# Side-chain swaps in a minibinder against ribonuclease T1

Target, ribonuclease T1 from Colletotrichum: MHLVVVIIAALSLTVQASPRHGRFRIMARANDTEIACGANVYSLTSVRSAADAACQHVEAGTTAGSSSYPHTYRNQEGFNFDGVAGPFVEFPMKTNGVYKGGKPGADRVIINKKCDLAGQITHSGAQGNAFVGCEGTD

Starting binder: RPLSPDEVLVTDDNADEAAHFYTARNPLYAGIDDDEEYERAARRIRARLRREYERHGGPVRVPVDLP

Predicted starting complex, target first:
């Protein structure tokens, strides 16, 4: 009981709001930037891990498990992707780790064939089976 | 006309996304927890949706509540 009281008092952390998408790059970007896709929140680390997995599959000509991911994304919704050029592929983002097959959920990372990160899109809040951008993707 | 919440639009290149939307909305498939069982079901639905597209001869709206 003695140690529990000391630990609680010494490790109280304040929740700090991080800039969601910075106005410019700064050296203090060691902290994760979070993005929201509907109700799901992803760290930059989670986004990069999904993008890296997608890139590995593209380079190997494989898909995750028995799934069809990654596969071509034609950008029918017309996202700008901050000027990153296609051709694009889409790959699921999951809150519980890198997608390995099974249900893809609503959220996708988009990379091009050179493995540049283009953006994040989601079915959450979209009409039918269309996509809208997650925070930071126009 | 706008796509209703209980329809999926099937096109020449979206059968994978359409199948996952279908399986997420249809009670027969939405409860599958096993990844391999889910993938088998999703592949069957994708094949059905592709046949609907081919039979229709173009983009087609498919109700998600079909068995």
């Amino acid at each position: 009981m003695h140690l529990v009281v000391v630990i609680i008092a010494a490790l109280s952390l304040t929740v700090q709001a991080s800039p969601r998408h910075g106005r410019f790059r700064i050296m203090a970007r060691a902290n994760d930037t979070e993005i929201a896709c509907g109700a799901n929140v992803y760290s930059l680390t989670s986004v990069r891990s999904a993008a890296d997995a997608a890139c590995q599959h593209v380079e190997a000509g494989t898909t995750a498990g028995s799934s069809s991911y990654p596969h071509t994304y034609r950008n029918q919704e017309g996202f700008n992707f901050d000027g990153v050029a296609g051709p694009f592929v889409e790959f699921p983002m999951k809150t519980n780790g890198v997608y390995k097959g099974g249900k893809p959920g609503a959220d996708r990372v988009i990379i091009n064939k050179k493995c540049d990160l283009a953006g994040q899109i989601t079915h959450s809040g979209a009409q039918g089976n269309a996509f809208v951008g997650c925070e930071g993707t126009d | 006309r706008p796509l209703s919440p209980d329809e999926v639009l099937v096109t020449d290149d979206n059968a994978d996304e359409a199948a996952h939307f279908y399986t997420a909305r249809n009670p027969l498939y939405a409860g599958i927890d096993d990844d391999e069982e889910y993938e088998r079901a999703a592949r069957r639905i994708r094949a059905r949706l592709r046949r609907e597209y081919e039979r229709h001869g173009g983009p087609v709206r498919v109700p998600v509540d079909l068995p």

All structures and changes in binding here are computed, not measured.

## E to M at position 17

The binder's E17 forms a salt bridge with target R108, hydrogen-bonds to Y69 and H123, and packs against Y69, F131 and the like-charged E90. Carrying M instead, the binder is predicted to bind less readily. No reliable pose emerges, plausibly because methionine cannot replace those polar bonds. The starting design remains the baseline, our best so far.

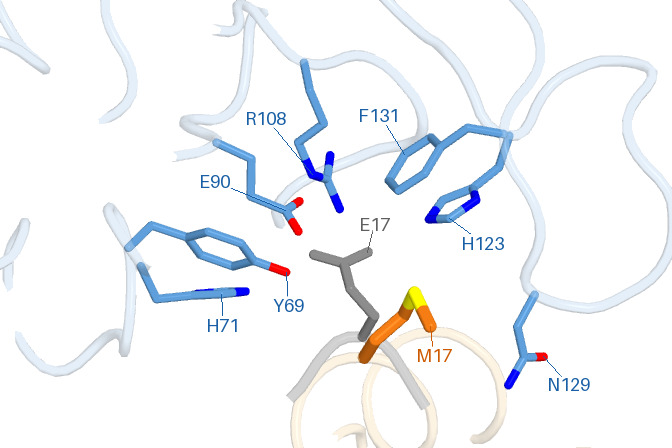
E to M at position 17, old side chain gray and new orange, with target residues including Y69, E90 and R108 in blue. Dashes in these pictures mark polar contacts in a single prediction; the text counts only contacts that most of the models share.

## E to D at position 17

This swap shortens the same acid between target R108 and E90. With D installed, the model finds a far superior binder, which becomes the baseline. D17 keeps the R108 salt bridge, Y69 hydrogen bond and F131 contact but loses the H123 bond. Elsewhere, binder D12 gains a salt bridge to target R74. Still near E90 but no longer pressed against it, the shorter acid probably fits more comfortably.

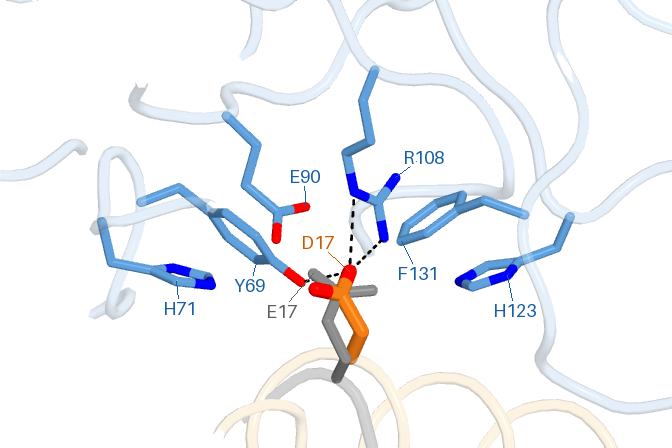
E to D at position 17, near target Y69, E90 and R108.

## Y to W at position 38

Binder Y38, in the second helix, rests on target loop residues G102, K103 and P104. When W enters the baseline, predicted binding declines. W38 loses P104, although binder D17 and F21 pick up target H123. The larger ring may sit less well along this loop.

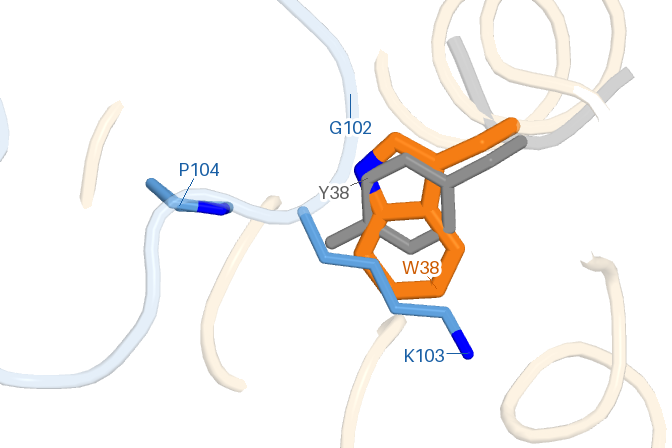
Y to W at position 38, beside target G102, K103 and P104.

## E to R at position 39, R to E at position 43

Binder E39 touches target S66, S67 and G102 and hydrogen-bonds to Y99 and the G102 backbone. Binder R43 bonds to the target's S66 backbone. What exchanging their charges does is sharply reduce predicted binding. R39 keeps only S66, and E43 finds no steady partner. Lost hydrogen bonds are a likely cause, though we cannot separate the swaps.

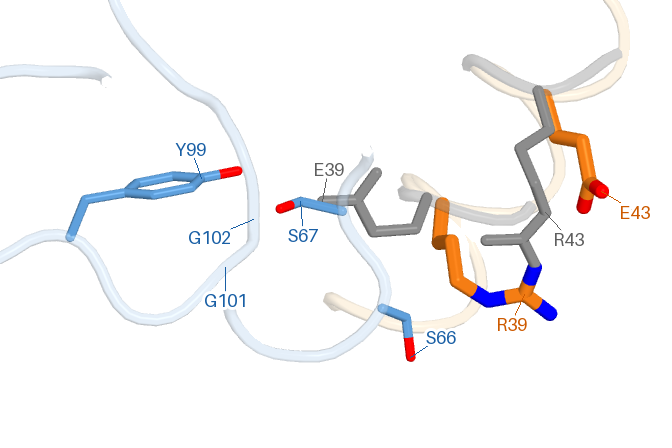
E to R at position 39 and R to E at position 43, near target S66, Y99 and G102.

## L to M at position 9, D to N at 17, E to R at 36, R to F at 43

In the binder, L9 bonds through its backbone to target N129, D17 pairs with target R108, and E36 and R43 bond to target S66. Compared with the baseline, these swaps produce much looser modelled binding. M9 keeps its backbone bond. N17 hydrogen-bonds to target Y69, E90 and R108 but forms no salt bridge, while R36 and F43 disengage. Either kind of loss could contribute.

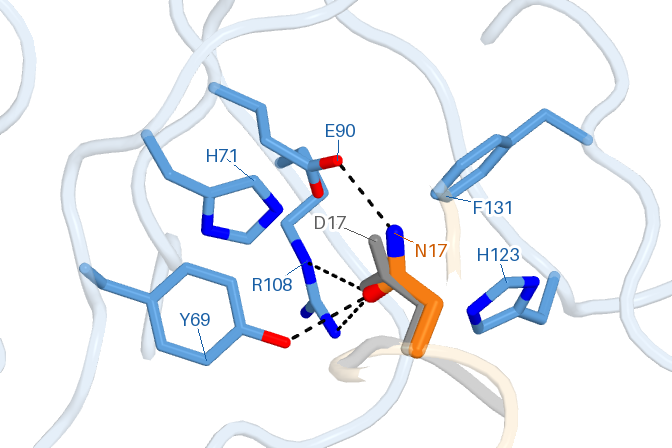
D to N at position 17, among target Y69, E90 and R108.

## D to Q at position 13, G to W at 31, E to T at 39, R to Q at 46

Binder D13 forms a salt bridge with target R74, and binder E39 bonds to target Y99 and G102. Binder G31 and R46 merely graze target K103 and S68, respectively. For this variant, binding is expected to fall far below the baseline. Q13 trades the salt bridge for a bond to the R74 backbone, T39 touches only S66, and W31 and Q46 offer little contact. Removing the acids is the likeliest cost.

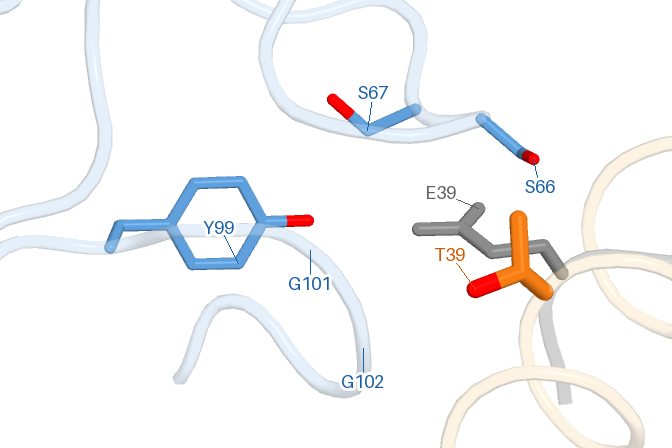
E to T at position 39, near target S66, Y99 and G102.

## D to L at position 16, A to E at position 24

In the binder's first helix, D16 bonds to target S68 and touches H71, while A24 has no steady contact. Carrying both swaps, the binder is predicted to bind more readily, and both join the baseline. L16 lies against S68 and H71. E24 reaches target K103 and P104 and bonds to the G105 backbone. Nonpolar packing and an acid near a lysine could each help, but neither swap is tested alone.

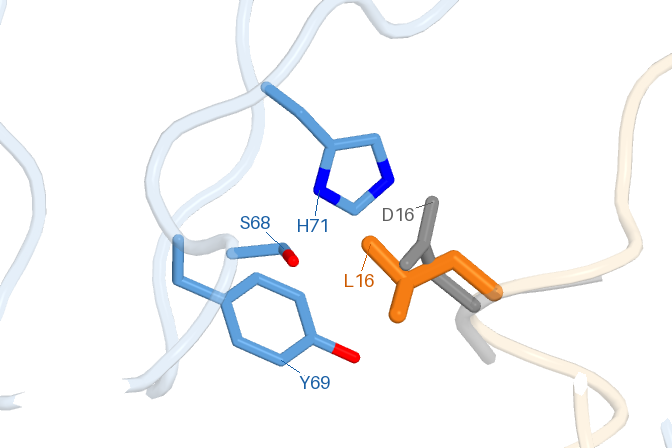
D to L at position 16, beside target S68, Y69 and H71.

## V to Q at position 8, D to V at 17, E to I at 39, R to S at 43

Binder V8 touches target N129, while binder D17, E39 and R43 make polar links to target R108, Y99 and S66, respectively. With these swaps installed, the model finds a far inferior binder. Its placement is uncertain, perhaps because nonpolar side chains replace well-connected acids.

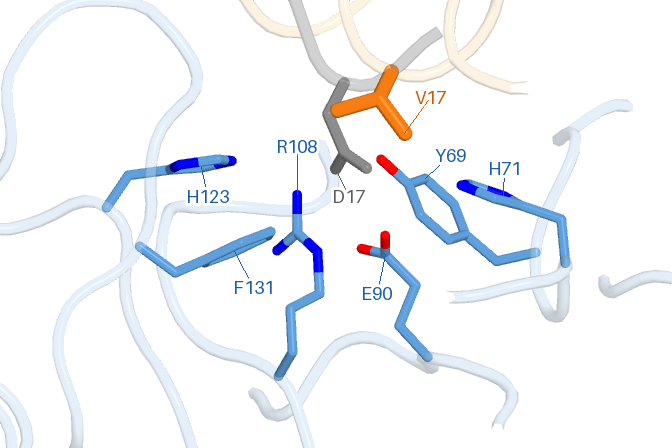
D to V at position 17, with target Y69, E90 and R108.

## H to I at position 20

Binder H20 packs against target Y69 and P104. When I is introduced, computed binding declines steeply. There is no dependable pose to inspect, but a branched aliphatic chain may be a poor substitute for a flat, polar ring between these loops.

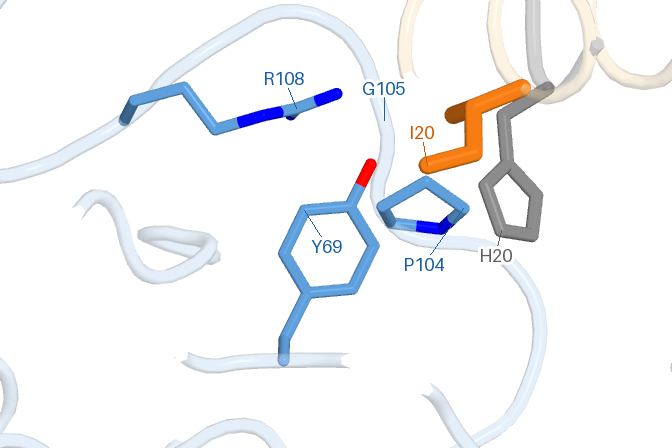
H to I at position 20, overlaid on the earlier pose near target Y69 and P104.

## E to Y at position 24

Binder E24 contacts target K103, P104 and G105. What Y does here is greatly reduce predicted binding. It makes no lasting contact, and binder D17 loses its salt bridge to target R108 and its packing on F131. The bulky ring may disturb how the whole helix sits.

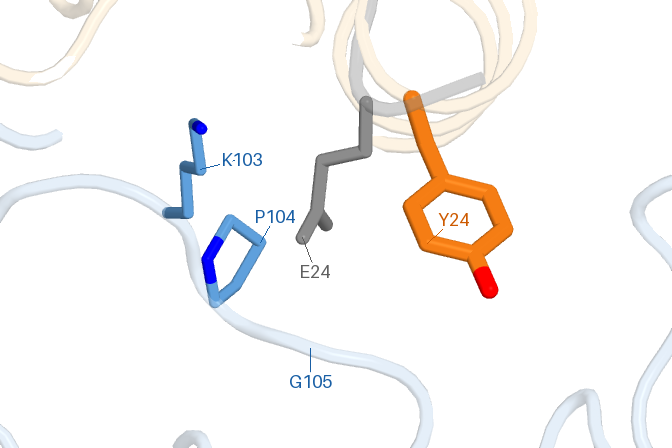
E to Y at position 24, near target K103, P104 and G105.

## P to T at position 2, D to E at 13, L to R at 16, E to R at 39

On the binder, P2 skims target Q127, D13 pairs with target R74, L16 rests on target S68 and H71, and E39 bonds to target Y99 and G102. Against the baseline, these swaps produce far looser predicted binding. No trustworthy pose results, so contacts cannot identify the cause.

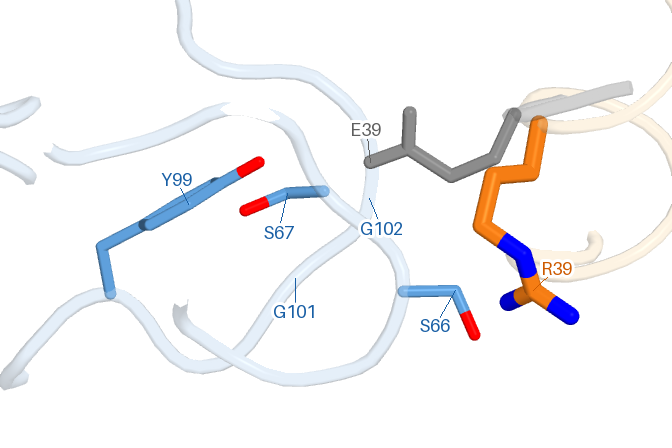
E to R at position 39, with target S66, Y99 and G102.

## D to T at position 17, F to L at 21, A to L at 30, E to K at 39

Binder F21 lies against target H123, G128 and N129, and the binder's A30 backbone bonds to target K103. Binder D17 and E39 engage target R108 and Y99, respectively. In this variant, binding is expected to decrease greatly. The model cannot place it reliably. Losing both acids may contribute, though the other swaps could too.

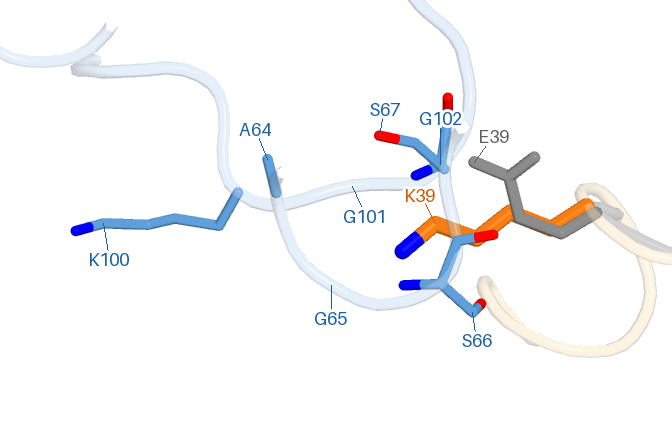
E to K at position 39, overlaid on the earlier pose near target S66, S67 and G102.

## L to V at position 9, L to M at 16, E to L at 24, D to L at 33

The binder's L9 bonds to target N129, its L16 touches target S68 and H71, and its E24 meets target K103 to G105. Its D33 has no steady partner. So altered, the binder is predicted to bind much less readily. V9 and M16 preserve their contacts and L33 stays free, but L24 lets go of the loop, making it the leading suspect.

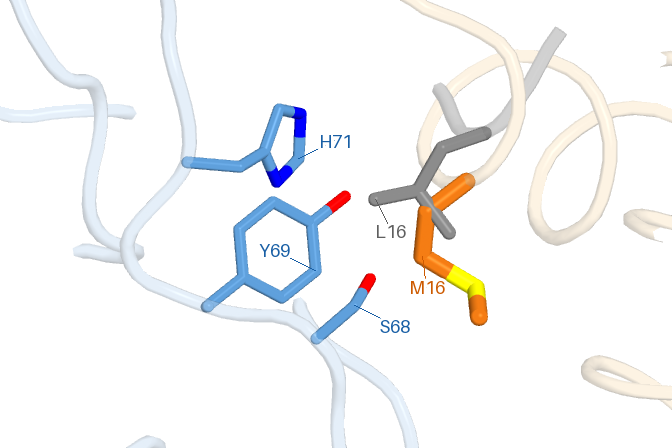
L to M at position 16, beside target S68, Y69 and H71.

## E to D at position 24

This swap shortens the binder acid that reaches target K103, P104 and G105. With D installed, the prediction is a far inferior binder. D24 only brushes K103 and P104 and lacks the G105 bond. Since the charge is unchanged, reach appears to matter: the shortening favored at position 17 is costly here.

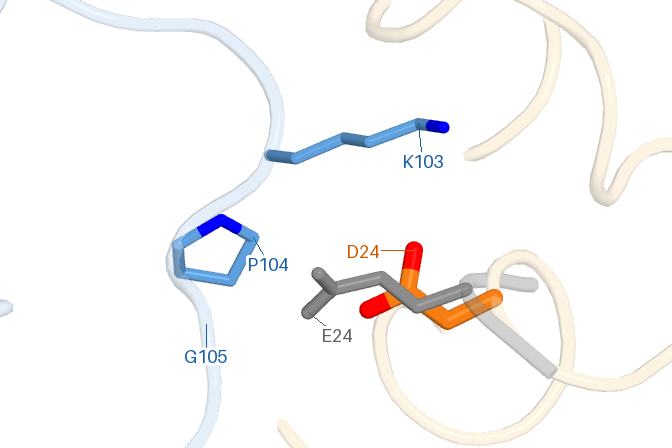
E to D at position 24, near target K103, P104 and G105.

## D to E at position 33, V to T at position 64

Neither of these binder loop residues steadily touches the target. When both swaps are introduced, predicted binding holds roughly steady, and the baseline stays. The new residues also lack stable contacts, which probably explains the indifference.

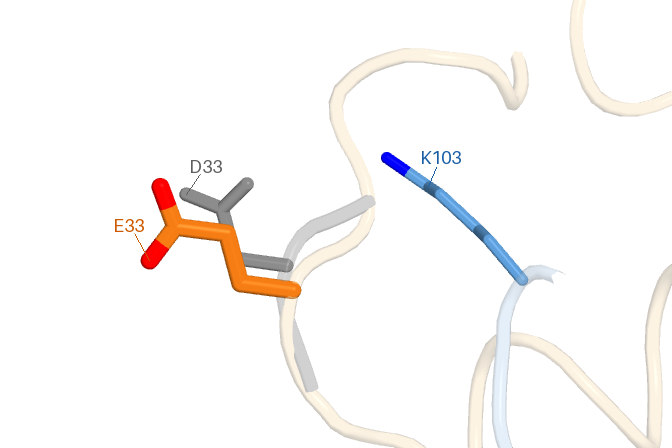
D to E at position 33, with target K103.

## H to L at position 20, E to Q at position 24

Binder H20 sits against target Y69 and P104, and binder E24 against target K103 to G105. What this pair of swaps does is reduce computed binding severely, leaving no convincing pose. That agrees with the earlier single swaps at both positions, without showing which matters more.

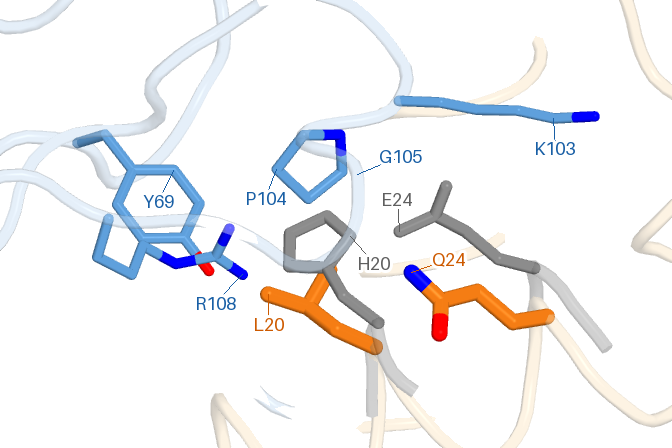
H to L at position 20 and E to Q at position 24, near target Y69, K103 and P104.

## V to N at position 8

V8, on the binder's first strand, packs against target N129. Compared with the baseline, N produces looser modelled binding. N8 touches target G128 and N129 and bonds to the N129 backbone, but binder L9 loses its own backbone bond to N129. Other contacts shift too, and the new bonds apparently fail to repay the losses.

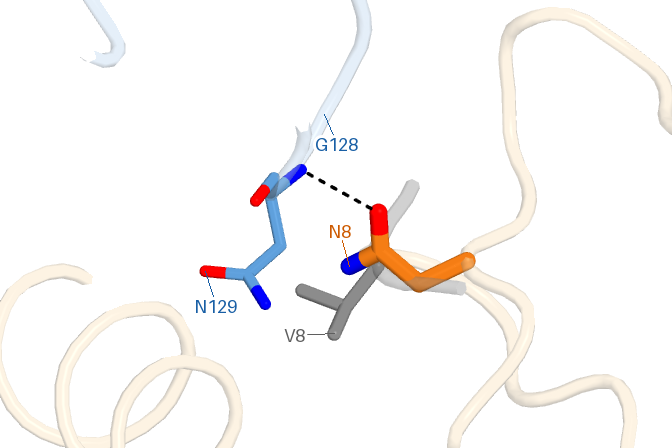
V to N at position 8, beside target G128 and N129.

## L to Q at position 3, T to M at 23, D to E at 33, V to T at 60

Binder L3 rests on target Q127 and G128, while binder T23, D33 and V60 make no steady contact. For this variant, binding is expected to increase over the baseline, and all the swaps are kept.

Q3 retains G128, bonds through its backbone to Q127 and hydrogen-bonds to target N129. E33 grazes target K103, and M23 and T60 remain unengaged. Binder D12 and R46 gain bonds to target Q76 and H71, respectively, while binder E24 and D35 lose their loop packing. Q3 is a plausible contributor, but no variant isolates it.

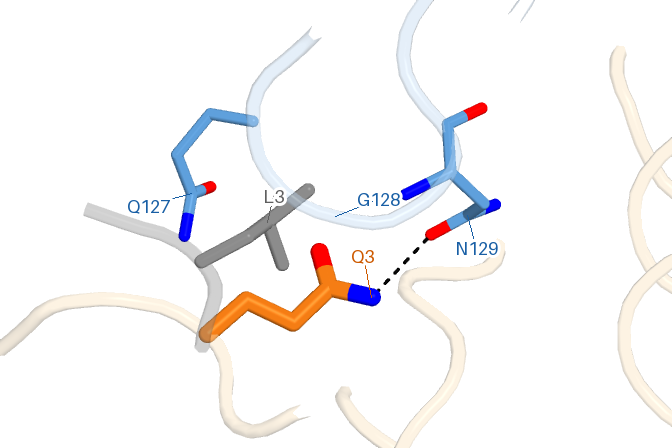
L to Q at position 3, beside target Q127, G128 and N129.

## What this target wants from a binder

This last variant is the best overall, predicted to bind far better than the start: RPQSPDEVLVTDDNALDAAHFYMERNPLYAGIEDDEEYERAARRIRARLRREYERHGGPTRVPVDLP

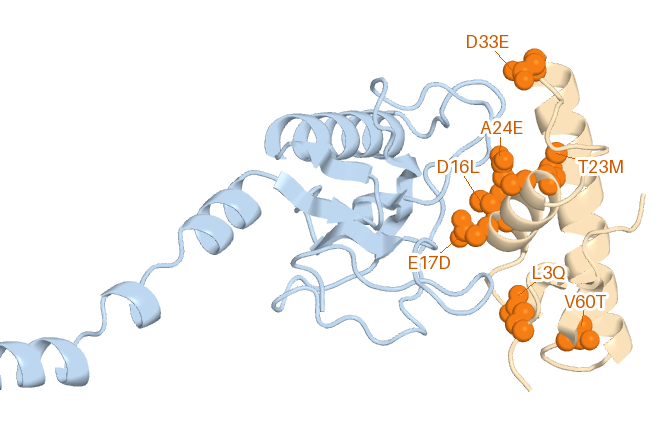
The final complex, with the target pale blue, the binder pale orange and side chains that differ from the start as orange spheres.

The predictions favor a first helix with a short acid at position 17, facing target R108 and Y69, and histidine at 20, between target Y69 and P104. Binder L16 and F21 add packing alongside. Glutamate at 24 is preferred to aspartate or tyrosine, although its contacts do not persist in the final model.

Around that helix, the favored binder has tyrosine rather than tryptophan at 38, and valine at 8 beside the backbone bond from position 9 to target N129. Support for its Q3, L16 and F21, for D13 opposite target R74, and for E39 beside target S66 and S67 is less direct, coming from contacts and combined swaps.

The predictions argue against removing or reversing the acids at 17, 24 and 39, placing an aliphatic chain at 20, or adding a side-chain hydrogen bond at the expense of an existing backbone one. Even aspartate and glutamate are not interchangeable here, since each site favors its own length.